Biochemist: The target is an antibiotic biosynthesis monooxygenase from Actinomycetota, and the binder is a nanobody.

Target sequence: MVIIAGTIQMDPDKVADAMPAIVALMTATWAEDGCIDYVLSADPVRAGGIRIFEKWESDEALAAHMKAPHMAEFQQKAGDFGITAMSVERFDGATASKLI

Starting nanobody: QVQLVETGGGLVQPGGSLRLSCTASGFSIRNAILRWVRQAPGKGLEWLSGIAVSIDFITYADSVKGRFTISRDNAKNTLYLQMNSLQPDDTAVYFCAATPTREEGTTIYINPTEYWGQGTQVTVSS

A model of the two together, with the target as the first chain:
Amino acid sequence: MVIIAGTIQMDPDKVADAMPAIVALMTATWAEDGCIDYVLSADPVRAGGIRIFEKWESDEALAAHMKAPHMAEFQQKAGDFGITAMSVERFDGATASKLI
Amino acid sequence: QVQLVETGGGLVQPGGSLRLSCTASGFSIRNAILRWVRQAPGKGLEWLSGIAVSIDFITYADSVKGRFTISRDNAKNTLYLQMNSLQPDDTAVYFCAATPTREEGTTIYINPTEYWGQGTQVTVSS
């Protein structure tokens, strides 16, 4: 299982305008084979911050996602969001166990 | 001083091929988001392809997918666009553009200043 966690910082004034594209990306990604979880969420504290969390069954599923048409469409639209920083990390070999 | 210079444009027959080059000075292309954009006569700008250098992430517009290939040579500080199966509606001025980035740890910082070349003319005509 592969975990992706990270952040995007964008112009706070553009978050509302970006939200339709973010929702479209998430909705299309949920239909992908091997997508367990996929979230881009506005940070409630950091204005303009977007939190990224993804779970993928395999490296192959993640690789297919990176080439998907809806990823290319989002990246093209993201040019308008005033993005100033990104930090995205990959965690391999994750094993889930129930905490609560 | 930051500069981008496109070369490789010209006249080509339908079905032909060209390779465009964009040579950067004043920054390393390793630290940039780079793209190709074109402007056909009387039209607006059309994004064609881009590369986010630090993760080697390449994307294409549907209109050129399968015909155009973006690539780079970091040692020559040069971006390329291989254009195959050219048609008359590919006639345009082709620009390269760059948005410089800076990596610190796992974070990529993106400079909002955008740099453009002067463009190179591609004409597809019989």

What does the site look like?

Structural biologist: It combines a helical patch, including target M66, A72, Q75 and Q76, with a strand from T84 to E89. Numbering is sequential along each chain, without an antibody scheme. The structures and every effect on binding are computed rather than measured.

At the helical patch, the nanobody's framework W47 rests on target Q76, while in CDR2, F57 meets target M66 and Q75, and T59 meets target A72. CDR3 follows the strand: binder T106 hydrogen-bonds to target S87, and binder I108 and I110 pair with the strand's backbone.

Biochemist: What happens with the nanobody mutations I108L and Y109N?

Structural biologist: They are predicted to diminish binding. In the parent, meaning the best design so far, I108 shares a backbone hydrogen bond with target M86, and Y109 lies against target A85. The variant cannot be placed reliably, so lost aromatic packing is only a possible cause.

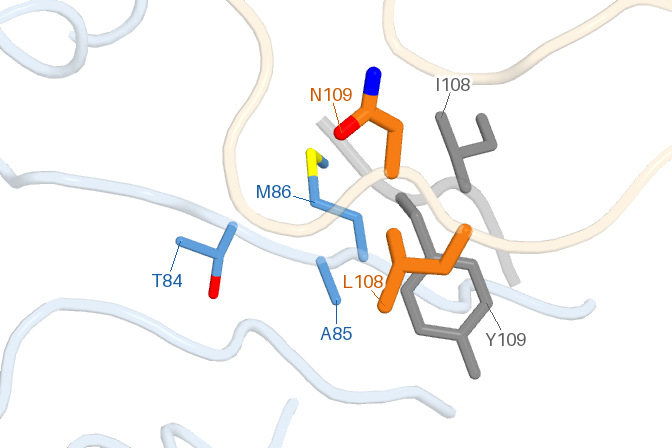
I108L and Y109N overlaid on the parent's pose, with old side chains gray, new ones orange, and target T84, A85 and M86 blue. Only one of the repeated predictions is pictured each time, with dashes for its possible hydrogen bonds; the text goes by what most predictions agree on, which may be fewer bonds.

Biochemist: And T59V with Y109F?

Structural biologist: This pair is also predicted to diminish binding. Each mutation removes a hydroxyl, from residues touching target A72 and A85 respectively. The shapes change little, and without a dependable pose the contacts offer no explanation.

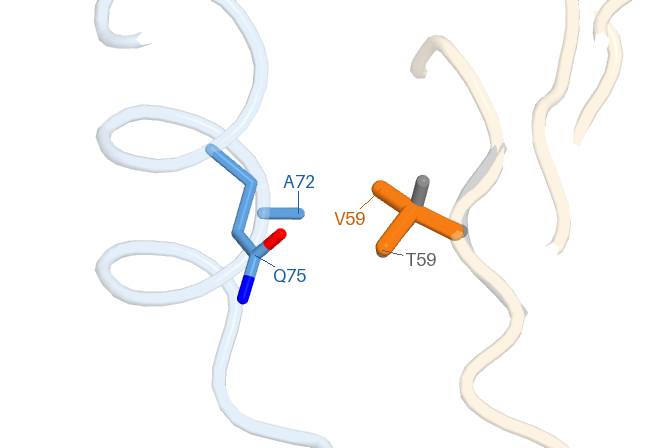
T59V overlaid on the parent's pose beside target A72 and Q75.

Biochemist: What about I108F and I110T?

Structural biologist: The prediction is diminished binding. I110 packs against target T84 and M86, which a smaller, polar threonine may cover less well. The new contacts are uncertain, though, and the ring at binder position 108 could also matter.

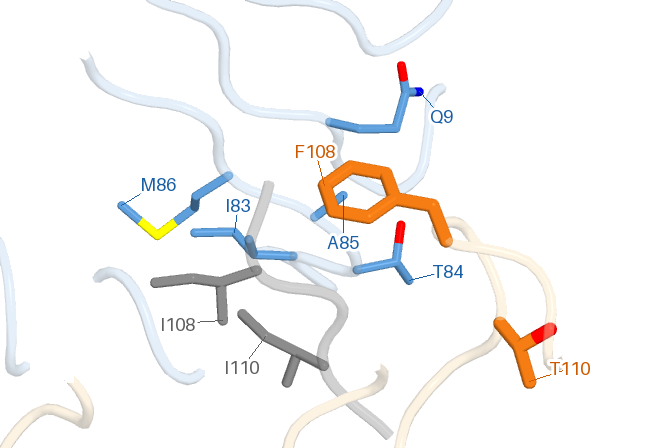
I108F and I110T on the parent's pose, near target I83, T84, A85 and M86.

Biochemist: How does F57Y with I110V fare?

Structural biologist: Predicted binding is essentially unchanged, so the parent stays. Y57 keeps the packing on target M66 and Q75 and adds a hydrogen bond to the M66 backbone. V110 keeps its backbone bond to target T84 but trades contact with M86 for I83. The effects may cancel, or each may be small.

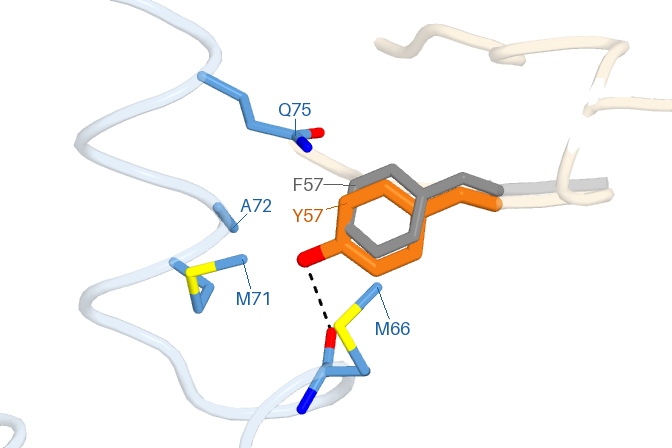
F57Y with target M66, M71, A72 and Q75.

Biochemist: Suppose T59R accompanies Y109F.

Structural biologist: That is predicted to diminish binding. A long, charged arginine replaces the compact threonine against target A72, and no reliable pose emerges. Y109F also accompanied T59V, so it could contribute to either loss.

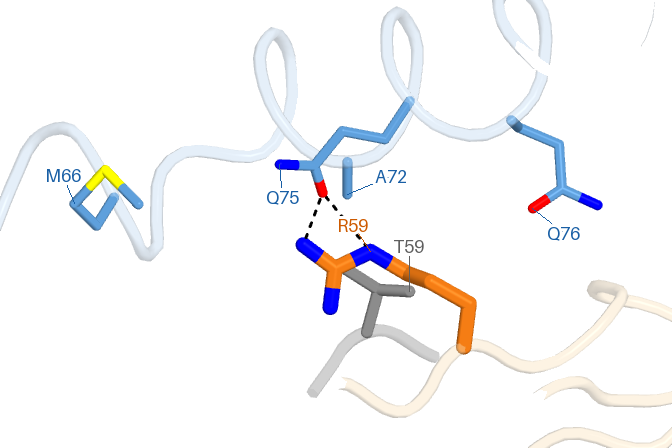
T59R with target M66, A72, Q75 and Q76.

Biochemist: What do F57I and T107A do?

Structural biologist: Binding is predicted to diminish. The mutations remove the ring lying on target M66 and Q75 and trim the CDR3 side chain touching target S87. Reduced packing is plausible, although the variant's placement is unresolved.

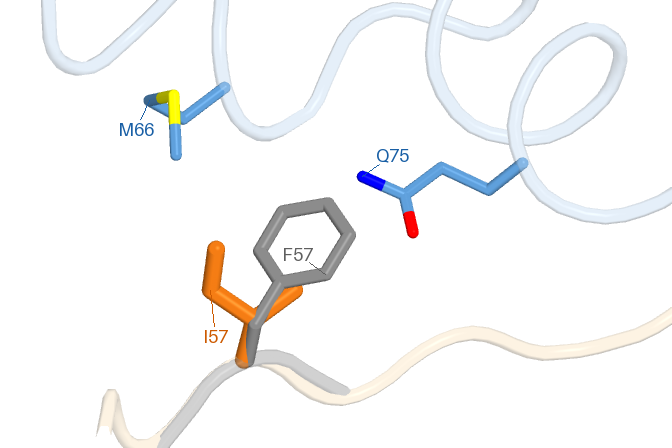
F57I superimposed on the parent's pose beside target M66 and Q75.

Biochemist: And Y109L with I110Y?

Structural biologist: They are predicted to diminish binding too. The binder loses a ring beside target A85 and gains one where isoleucine fits against target T84 and M86. Tyrosine may be too bulky there, but there is no trustworthy pose to confirm it.

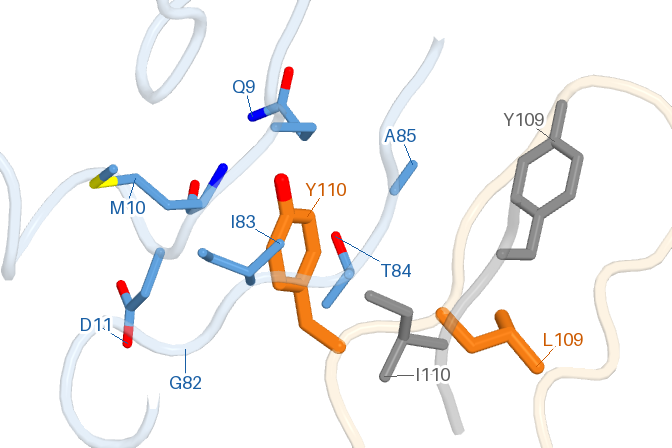
Y109L and I110Y on the parent's pose, near target Q9, I83, T84 and A85.

Biochemist: What about T59N and T107M?

Structural biologist: This variant is predicted to boost binding and becomes the parent. N59 keeps the contact with target A72 and adds hydrogen bonds to target Q75 and the M66 backbone. Its amide, both donor and acceptor, seems to reach partners that threonine does not. M107 still touches target S87, and binder W47 gains contact with target Q75. The new bonds are an attractive explanation, but neither mutation is tested alone.

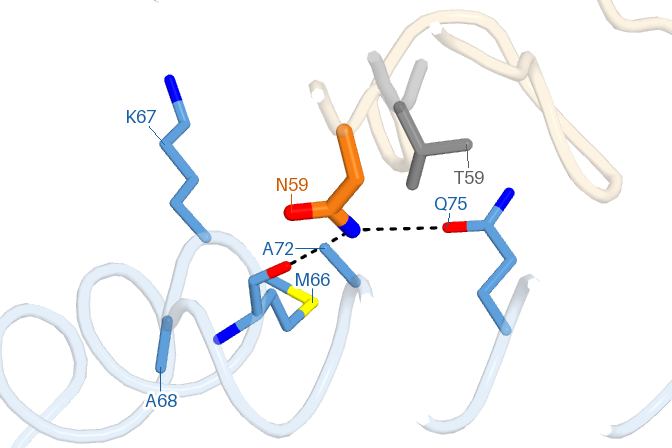
T59N with target M66, K67, A68, A72 and Q75.

Biochemist: How do A52T, F57L and Y109R compare with that parent?

Structural biologist: They are predicted to diminish binding sharply. A52, in CDR2, only grazes target Q75, while F57 and Y109 lie on target M66 and A85. Losing those rings may be costly, but the variant has no convincing pose.

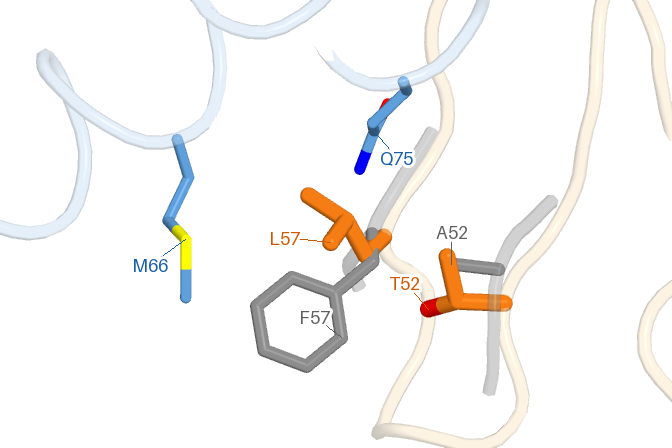
F57L and A52T with target M66 and Q75.

Biochemist: And Y109K plus I110Q?

Structural biologist: Predicted binding again diminishes greatly. Flexible charged and polar side chains replace residues packed against target I83, T84 and A85. That stretch may prefer nonpolar cover, though the new contacts cannot be assigned.

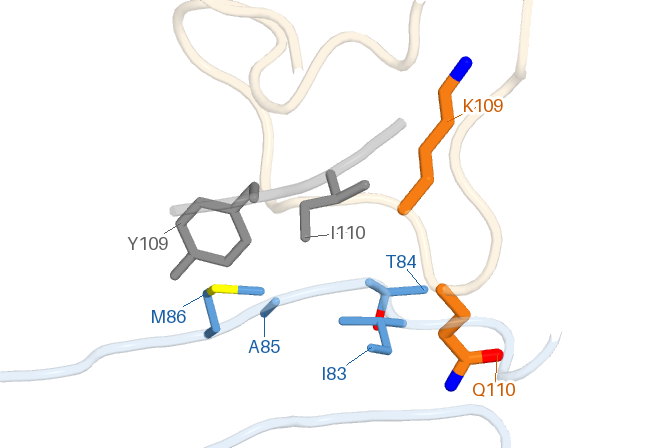
Y109K and I110Q overlaid on the parent's pose along target I83 to M86.

Biochemist: What comes of F57W with I110L?

Structural biologist: Together they are predicted to boost binding, and both carry forward. In this parent F57 packs only on target M66; W57 also reaches target M71 and hydrogen-bonds to the M66 backbone, as its broad ring and indole NH allow. L110 preserves the contacts with target I83 and T84, including the backbone bond, and adds M86. Either mutation may help by covering a target methionine.

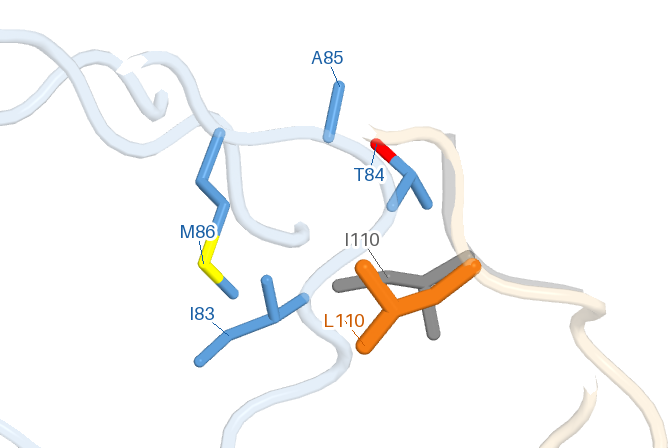
I110L with target I83, T84, A85 and M86.

Biochemist: What about S28T, A52F and T101Y?

Structural biologist: They are predicted to boost binding, giving a new parent. Neither position 28 in CDR1 nor 101 in CDR3 holds a lasting target contact, before or after. A52 has none in the parent, and F52 merely brushes target Q75 and M86. The contacts do not explain this gain.

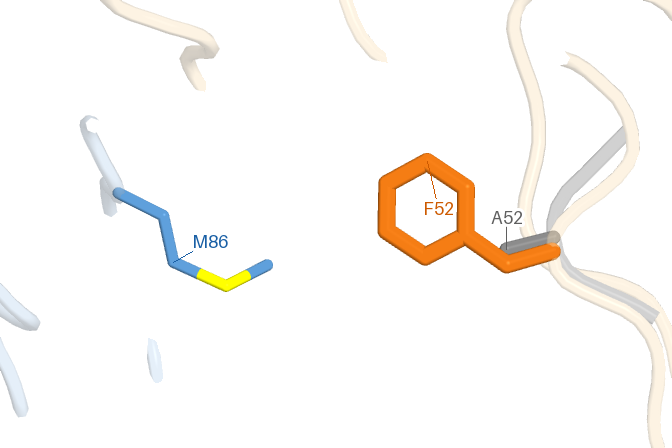
A52F with target M86.

Biochemist: And W57M with I108H?

Structural biologist: That pair is predicted to diminish binding substantially. Methionine lacks the indole that bonds to target M66 and spreads over M71 and Q75, while histidine is more polar than the isoleucine now resting on target M86. Either could hurt, but the resulting arrangement is uncertain.

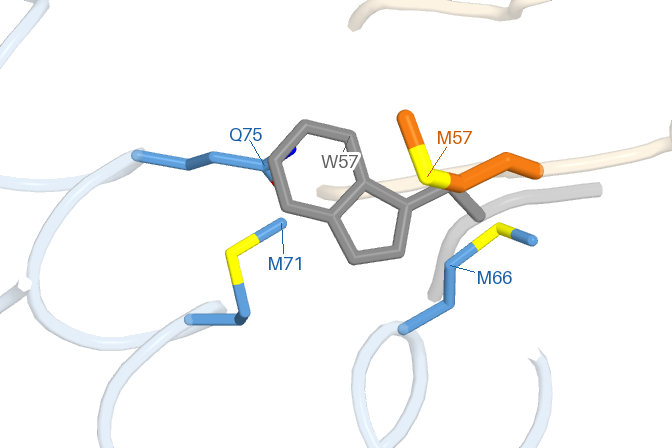
W57M with target M66, M71 and Q75.

Biochemist: How about N59M and I108F?

Structural biologist: They are predicted to diminish binding. M59 packs against target M71, A72 and Q75 but gives up asparagine's hydrogen bonds. F108 retains the backbone bond and packing with target M86, and binder W47 and F52 gain packing on target A72 and M86 respectively. Extra nonpolar contact apparently fails to replace the polar bonds.

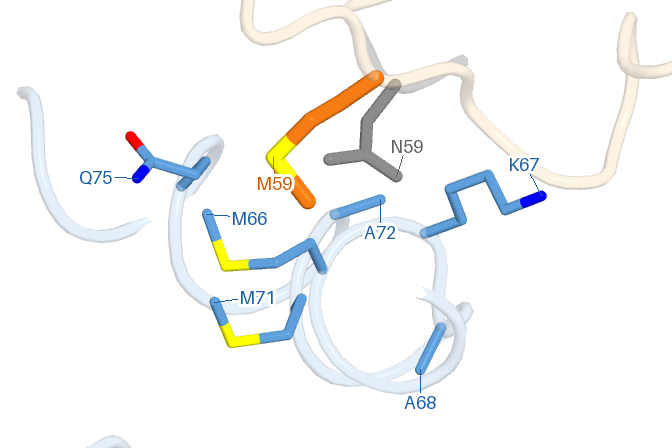
N59M with target M66, M71, A72 and Q75.

Biochemist: What do G50Y and I108R give?

Structural biologist: Greatly diminished binding is predicted. G50, in CDR2, lies just within reach of target Q75 and may lack room for a ring. Arginine brings charge to a position against the target's nonpolar M86. Both ideas are inferences, since no pose is secure.

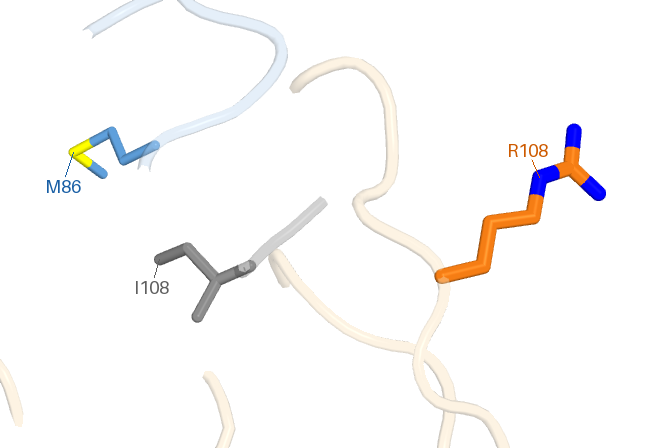
I108R superimposed on the parent's pose beside target M86.

Biochemist: And W57Y with N59T?

Structural biologist: This is predicted to diminish binding. Y57 still bonds to the target M66 backbone but no longer reaches M71. T59 touches only target A72, losing the bonds to M66 and Q75. Shorter reach at either position could account for it.

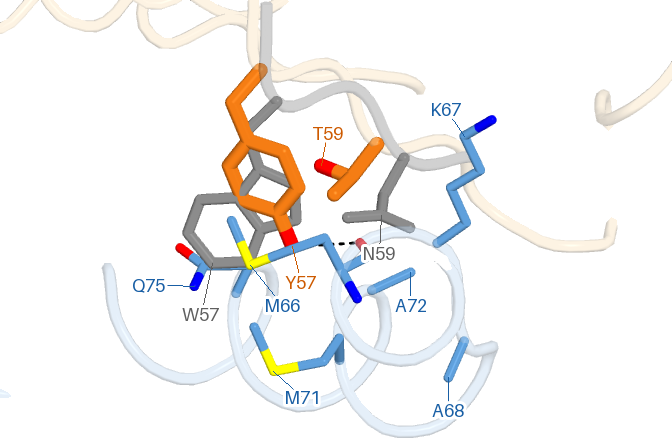
W57Y and N59T with target M66, M71, A72 and Q75.

Biochemist: What about N59L, M107Y and L110W?

Structural biologist: They are predicted to diminish binding steeply. L59 packs along the helical patch, but its side chain cannot hydrogen-bond. Y107 loses target M86, and W110 keeps its backbone bond to target T84 while losing the packing there. Binder W47 gains target A72, yet W57 loses target Q75 and I108 stops packing on target M86, suggesting that the added bulk shifts the interface.

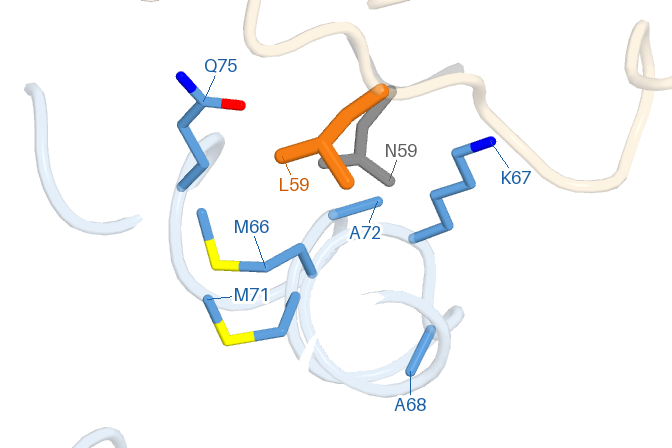
N59L with target M66, K67, M71, A72 and Q75.

Biochemist: Which design is best overall?

Structural biologist: The one carrying S28T, A52F, F57W, T59N, T101Y, T107M and I110L. It is predicted to bind far better than the start, with moderate confidence in the modelled interface.

Its sequence: QVQLVETGGGLVQPGGSLRLSCTASGFTIRNAILRWVRQAPGKGLEWLSGIFVSIDWINYADSVKGRFTISRDNAKNTLYLQMNSLQPDDTAVYFCAATPYREEGTMIYLNPTEYWGQGTQVTVSS

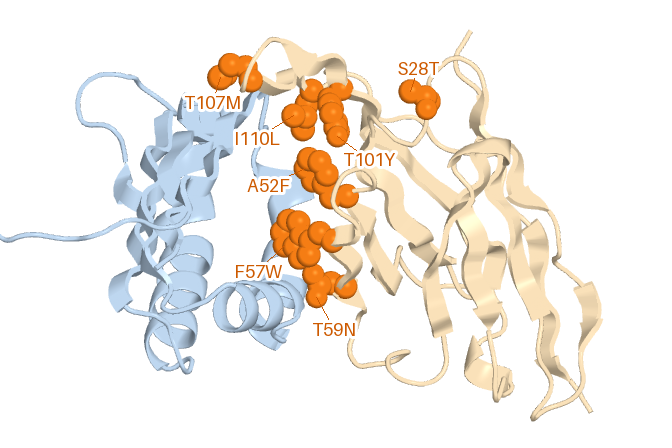
The final complex, with the target pale blue, the binder pale orange, and side chains that differ from the start as orange spheres.

Biochemist: So what does this target want from a binder?

Structural biologist: At the helical patch, the predictions favor packing combined with hydrogen bonding: tryptophan at binder position 57, covering target M66, M71 and Q75, and asparagine at 59, bonding to target Q75 and the M66 backbone. Along the strand, they favor backbone pairing from binder positions 108 and 110, with moderately sized nonpolar side chains, M107, I108 and L110, around target M86, and Y109 kept against target A85.

They disfavor nonaromatic residues at binder position 57, nonpolar replacements at 59, and polar, charged or aromatic residues at 108 and 110. Because every variant combines mutations, these preferences are patterns across designs rather than isolated effects.